Substitutions in a nanobody designed against acetylglutamate kinase

The target was acetylglutamate kinase from Lactococcus lactis, an enzyme of arginine biosynthesis, and the sequence used may represent only one domain. The site comprised the N-terminal strand and a largely nonpolar stretch of loop and helix near the C-terminus.

Target sequence: MSAEQFILLSDVRGLYGNFPDEESFIDEINLTNLEKLVKEKKITDGMIPKIEAIKYAMFEGLGQAVLLDGRVPHALLLELFTDKGQGTMINH

Starting nanobody: QVQLVESGGGLVQAGGSLRLSCAASGFTFPIDSMHWYRQAPGKEREWVAAINVADGATHYADSVKGRFTISRDNAKNTVYLQMNSLKPEDTAVYYCNVIADIAENMYLSYWGQGTQVTVSA

In silico complex, binder last:
């Protein structure tokens, strides 16, 4: 049995189309559109290493990655693991 | 090789009880937390309960609070879901989900194949 999701914690809520504009927050994106945002320089430099880790994991066979806000205590983080729509979901 | 083996599902009358088990094995990374989810036909998968491995803290969806209890056998990496006062709306496939802590800020999520729970009126 393989892992189905790769979960990364970040120091922001997730991905934005135009950071820090909250109305540009991205709930879900596929890898193709994510690459477009990177090429268009819409992704902050600090997020690029996380995106590279996501791409590697999904190329290696994982079906999905999730970016979650890691600025909370671990007790509240359990809720983030379980709550739909709290971060950015990255799909193929 | 990681394995999650769910058991304990079945058919039960409303008001009855079932106990689900999920035996987790083959993990090379520490387990952070263990969870139960469920999915009824035609509905999205929903979270049911979680237990934190480090401190044993438990969390429940509002729809099951007071009726379901999650617990863990610390020696065996086995998580249980005691389901009491079952209702027809609890009918679903129940999935074990295990979160492994692989590095700072990085986790892997593993899913079992599920066990069917059917609650008849």

Numbering is sequential along each chain and follows no antibody scheme. All structures were computer models, and effects on binding were predicted from their interfaces, not measured. Each variant was compared with the template, meaning the best design up to that point.

In the starting model, the nanobody's CDR3 loop ran alongside the target's N-terminal strand, joined to it by backbone hydrogen bonds. The first swap, Met106Gln, replaced a CDR3 side chain that rested on the target's Phe6 and Leu8. Predicted binding was essentially unchanged, and the template was kept. Glutamine lay against the same two residues, suggesting that a side chain of similar length could serve here despite a polar tip.

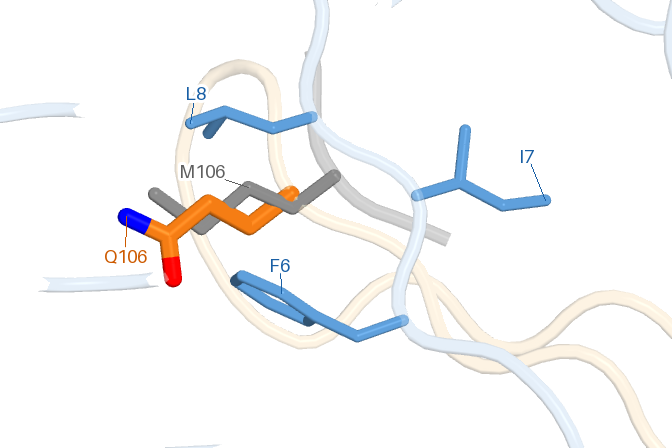
Met106Gln beside target Phe6, Ile7 and Leu8, with the old side chain in gray, the new one in orange and target residues in blue. Here and below, any dashes link polar atoms that lie close in one sampled model; the text counts only contacts that most of the models share.

Ile102, also in CDR3, leaned on the target's Phe6 and was tested as Ile102Asp. This variant scored below the template. Aspartate hardly reached the ring, and the nanobody's Asp32 lost a hydrogen bond to target His74. A carboxylate was probably a poor neighbor for this nonpolar surface. Framework Glu44 also came near the target's like-charged Asp83.

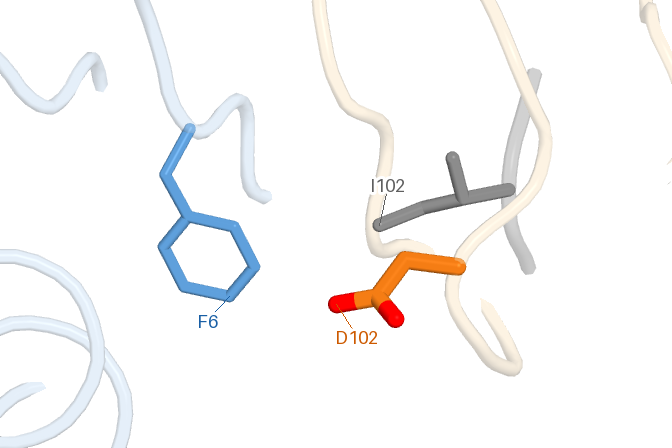
Ile102Asp and target Phe6.

Met106Gly removed the side chain that covered target Phe6 and Leu8. The result was a predicted loss. Glycine only grazed the strand, and the nanobody shifted, gaining contacts with target Leu80 and Phe81 but losing hydrogen bonds to Gln5 and His74. Since glutamine was tolerated, the position seemed to need a side chain for packing or for restraining the loop, though not necessarily methionine.

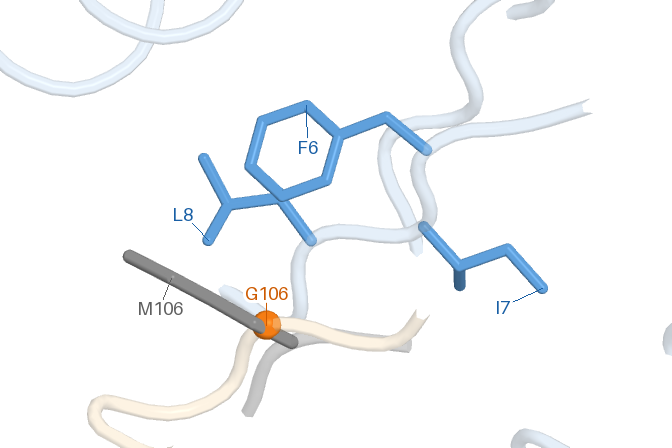
Met106Gly with target Phe6, Ile7 and Leu8.

In CDR2, Asn52 made only glancing contact with target His74. With Asn52Leu, predicted binding stayed about level, and the swap was not adopted. Leucine found no consistent partner, so its added hydrophobicity presumably went unused.

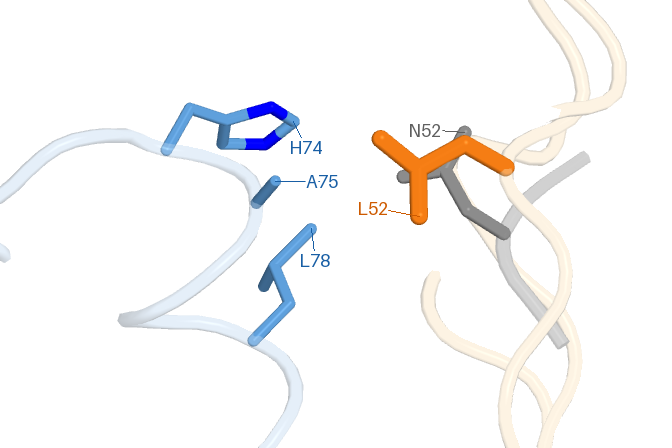
Asn52Leu near target His74, Ala75 and Leu78.

Ser109Ala deleted a hydroxyl from CDR3. The serine had formed backbone hydrogen bonds with target Glu4 and Gln5, and its side chain had both touched and hydrogen-bonded to Gln5. The swap was computed to be favorable, and this variant became the template. Alanine kept the backbone bonds and the packing against Gln5, and added contact with target Phe81. A methyl group apparently suited the space beside that ring well enough to outweigh the lost hydrogen bond.

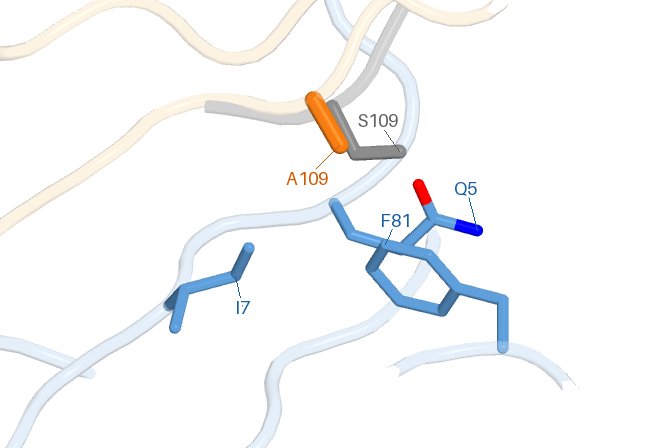
Ser109Ala among target Gln5, Ile7 and Phe81.

Ile99Val shortened a CDR3 residue that lay just within reach of target Ile7 and Phe81. Predicted binding was reduced. Valine did pack against Phe81, and framework Tyr37 gained a hydrogen bond to the backbone of target Leu78, so the contacts offered no clear explanation.

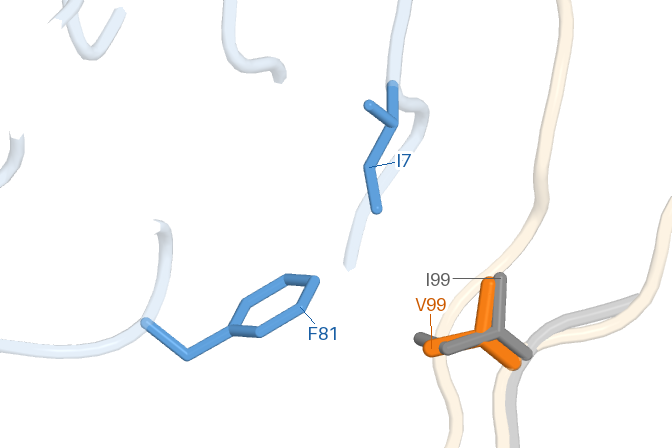
Ile99Val with target Ile7 and Phe81.

Ile99Leu kept the size of that loosely contacting side chain but moved its branch point. It scored below the template as well. Leucine, like valine, settled against target Phe81. The two results suggested that isoleucine's particular shape mattered more than closer contact with this ring.

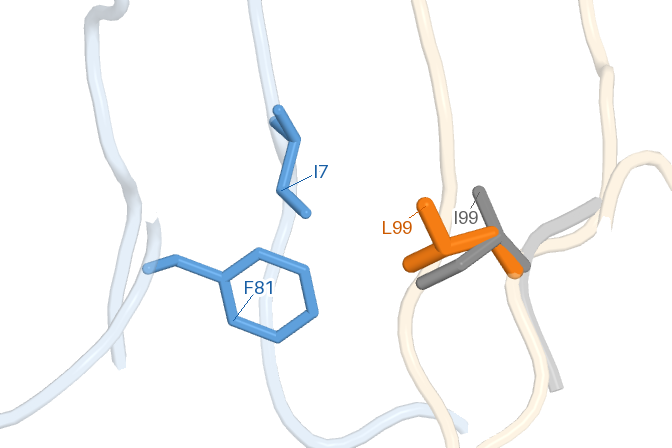
Ile99Leu with target Ile7 and Phe81.

Leu108, in the paired stretch of CDR3, sat against target Ala3 and Phe6. Leu108Trp brought a large predicted loss. Tryptophan gave up both contacts and lay against target Leu62 instead. The indole was probably too bulky for the space that leucine had filled.

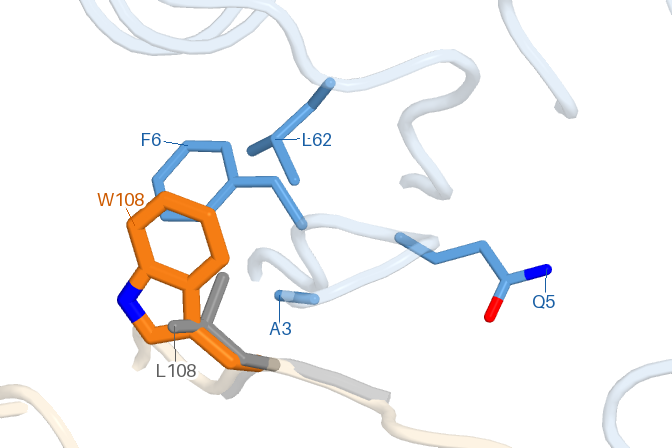
Leu108Trp with target Ala3, Gln5, Phe6 and Leu62.

Ala109Tyr put an aromatic ring where alanine touched target Gln5 and Phe81 and paired with the strand's backbone. The variant scored far below the template. No reliable binding arrangement emerged, so its contacts could not be read. Most likely the gap that accommodated serine or alanine had no room for tyrosine.

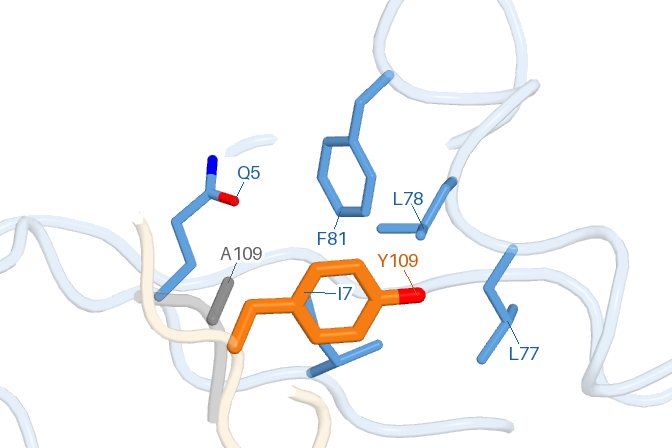
Ala109Tyr with target Gln5, Ile7, Leu77, Leu78 and Phe81.

In CDR1, Ser33 just brushed target Leu78, and Ser33Thr added a methyl group to it. Predicted binding improved, and the variant, which retained Ala109, became the template. Threonine packed against target Leu76, as did neighboring Asp32. The nanobody's Ala57 and Asn97 gained contacts with target His74 and Phe81, respectively, while Ile102 left the target's Phe6. The methyl group may have helped seat the leucine-rich segment against the nanobody, with effects beyond a single contact.

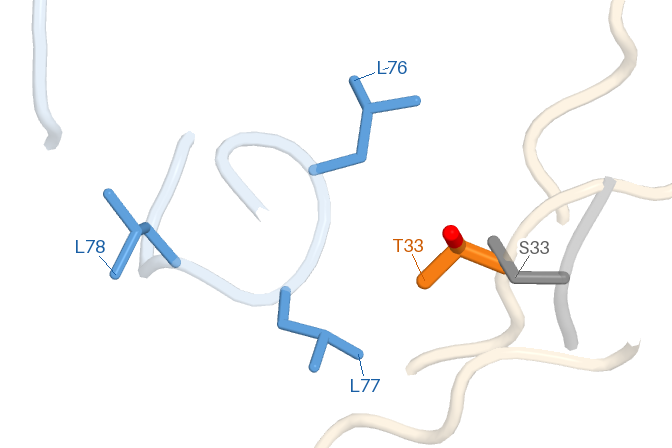
Ser33Thr beside target Leu76, Leu77 and Leu78.

Asp32Leu exchanged the charged CDR1 residue now lying against target Leu76 for a hydrophobic one. The swap was computed to be strongly unfavorable. Leucine made no lasting contact, Thr33 lost Leu76, and framework Val2 and Leu4 no longer packed on target Met1. Aspartate may have supported the local loop shape, which a nonpolar replacement would not necessarily preserve.

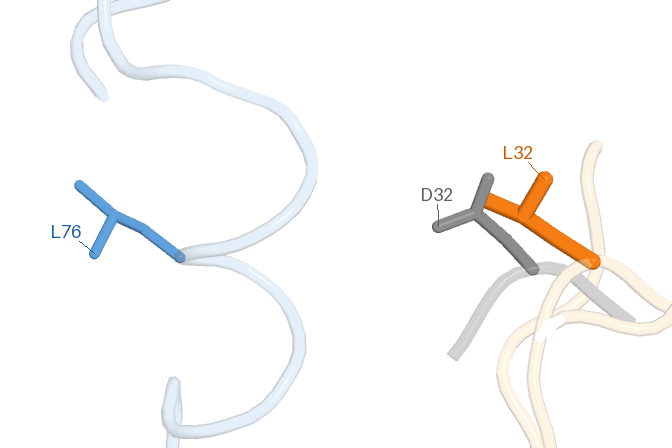
Asp32Leu and target Leu76.

In the current template, Ile99 packed against target Ile7 and Leu76, linking the two parts of the site. Ile99Phe reduced predicted binding sharply. The ring went to target Phe81, while the nanobody's Asp32, Thr33 and His35 all lost their interactions with Leu76. All three replacements at position 99 had thus favored Phe81 and scored lower, consistent with a need for isoleucine's shape in addition to its hydrophobicity.

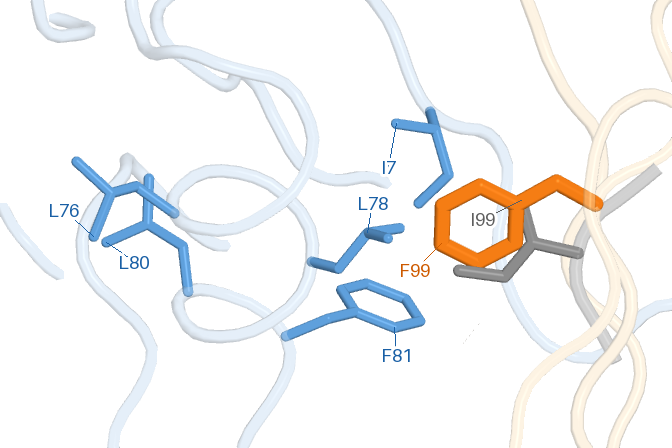
Ile99Phe with target Ile7, Leu76, Leu78, Leu80 and Phe81.

Tyr110, at the end of CDR3, covered target Ser2 and Ala3. A large predicted loss followed the swap Tyr110Gln. Glutamine turned to target Glu4 and formed a hydrogen bond, but the nanobody's Val2 and Leu4 lost their hold on Met1. Tyrosine appeared to help position the target's N-terminus in a way that the new bond could not replace.

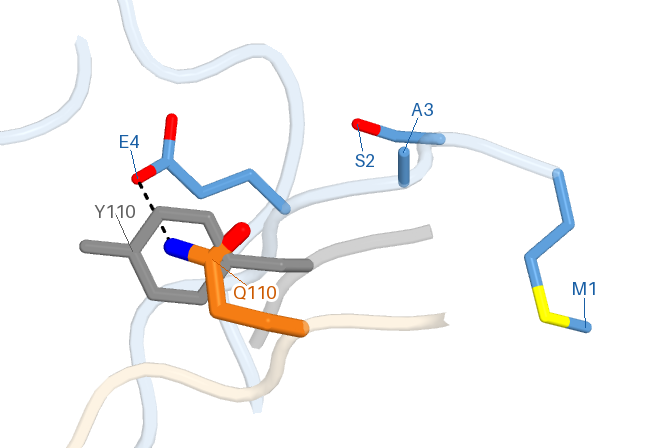
Tyr110Gln beside target Met1, Ser2, Ala3 and Glu4.

Tyr110Phe removed only the hydroxyl from the side chain over target Ser2 and Ala3. This too was computed to be highly unfavorable. The ring kept both contacts, although the nanobody's Val2, Asp32 and Ala57 lost packing with target Met1, Leu76 and His74, respectively. The hydroxyl evidently mattered in the model, but it had no identified hydrogen bond to the target, and its role remained unclear.

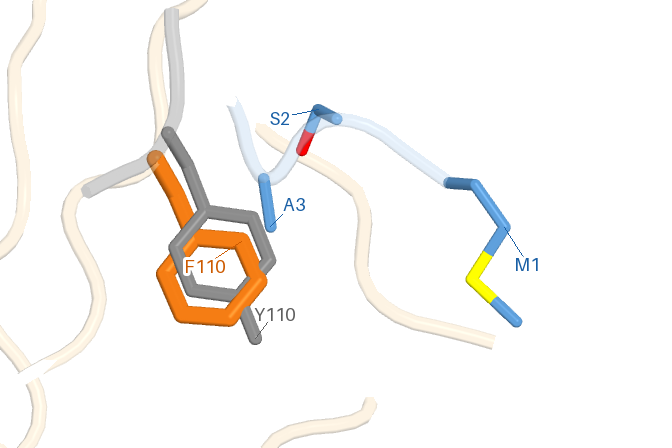
Tyr110Phe beside target Met1, Ser2 and Ala3.

Tyr107Ser trimmed a CDR3 residue that touched target Ile7, Leu9 and Leu76 and formed a backbone hydrogen bond with Ile7. The variant scored about level with the template, which was retained. Serine preserved the backbone bond and the packing on Ile7, while the nanobody's Thr33 and Asn52 picked up target Leu77. Either the backbone did most of the work here, or the new contacts offset the missing ring.

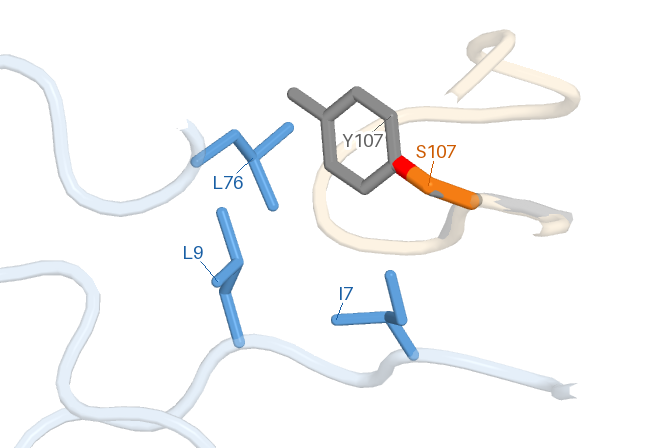
Tyr107Ser with target Ile7, Leu9 and Leu76.

His59 of CDR2 rested on target Leu77 and Leu78. His59Val produced no appreciable predicted gain or loss and was not carried forward. Valine held only Leu77, which the nanobody's Thr33 and Asn52 now also touched. This part of the interface seemed able to redistribute its packing around a smaller residue.

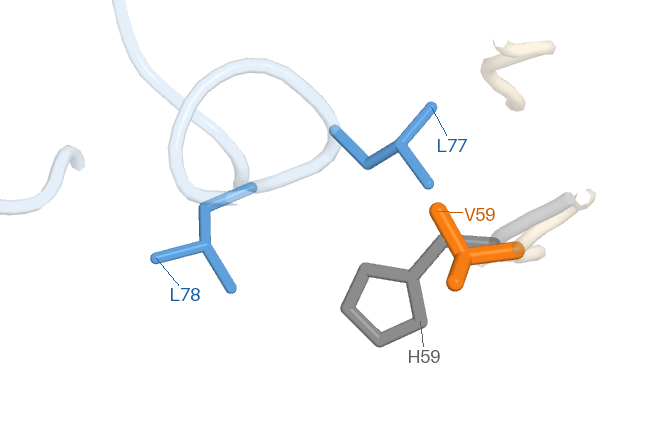
His59Val with target Leu77 and Leu78.

His35Val altered a CDR1 residue that hydrogen-bonded to the backbone of target Leu76 and packed against Leu77. Predicted binding was greatly reduced. Valine barely reached target Leu80, and both Asp32 and Thr33 of the nanobody lost Leu76. Histidine probably anchored this segment through a bond that valine's side chain could not form.

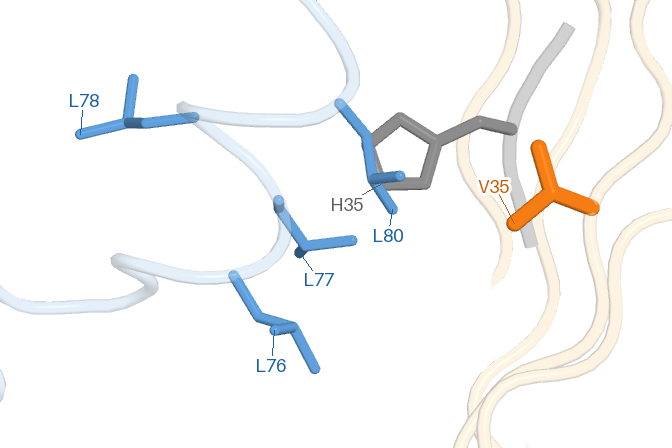
His35Val with target Leu76, Leu77, Leu78 and Leu80.

The best design overall carried two swaps, Ser33Thr and Ser109Ala. It scored far above the starting nanobody, and its interface was modelled with confidence.

Final nanobody: QVQLVESGGGLVQAGGSLRLSCAASGFTFPIDTMHWYRQAPGKEREWVAAINVADGATHYADSVKGRFTISRDNAKNTVYLQMNSLKPEDTAVYYCNVIADIAENMYLAYWGQGTQVTVSA

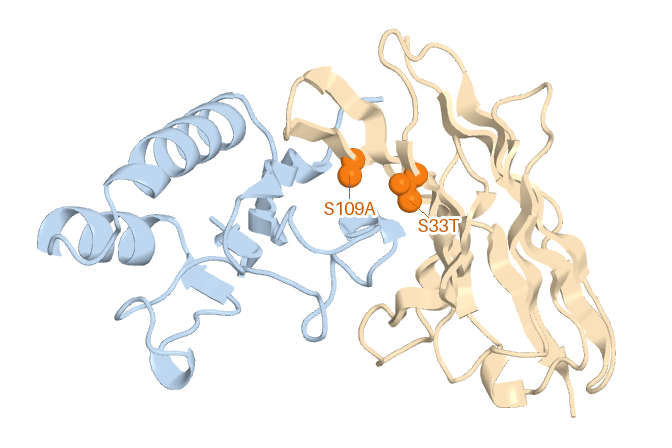
The final complex, with the target in pale blue, the nanobody in pale orange and the changed side chains, Thr33 and Ala109, as orange spheres.

For this target, the predictions favored a binder that engaged both parts of the site. Along the target strand from Glu4 to Leu9, CDR3 positions 105, 107 and 109 supplied backbone hydrogen bonds. The preferred binder side chains were a small alanine at 109 beside target Phe81, leucine at 108 against Ala3 and Phe6, tyrosine with its hydroxyl at 110, and a long side chain such as methionine or glutamine at 106. Around target Leu76 and Leu77, the models favored the binder's Asp32, Thr33, hydrogen-bonding His35 and Ile99. Binder framework residues Tyr37, Arg45 and Trp111 added contacts around target Phe81 but were not varied.

Binder positions 52, 59 and 107 each tolerated the one swap tried. The predictions argued against large aromatics at 99, 108 or 109, glycine at 106 and aspartate at 102, and against aliphatic replacements for Asp32 or His35. Even conservative changes to Ile99 and Tyr110 were computed to be costly, and the only predicted gains came from small adjustments beside the target's nonpolar residues.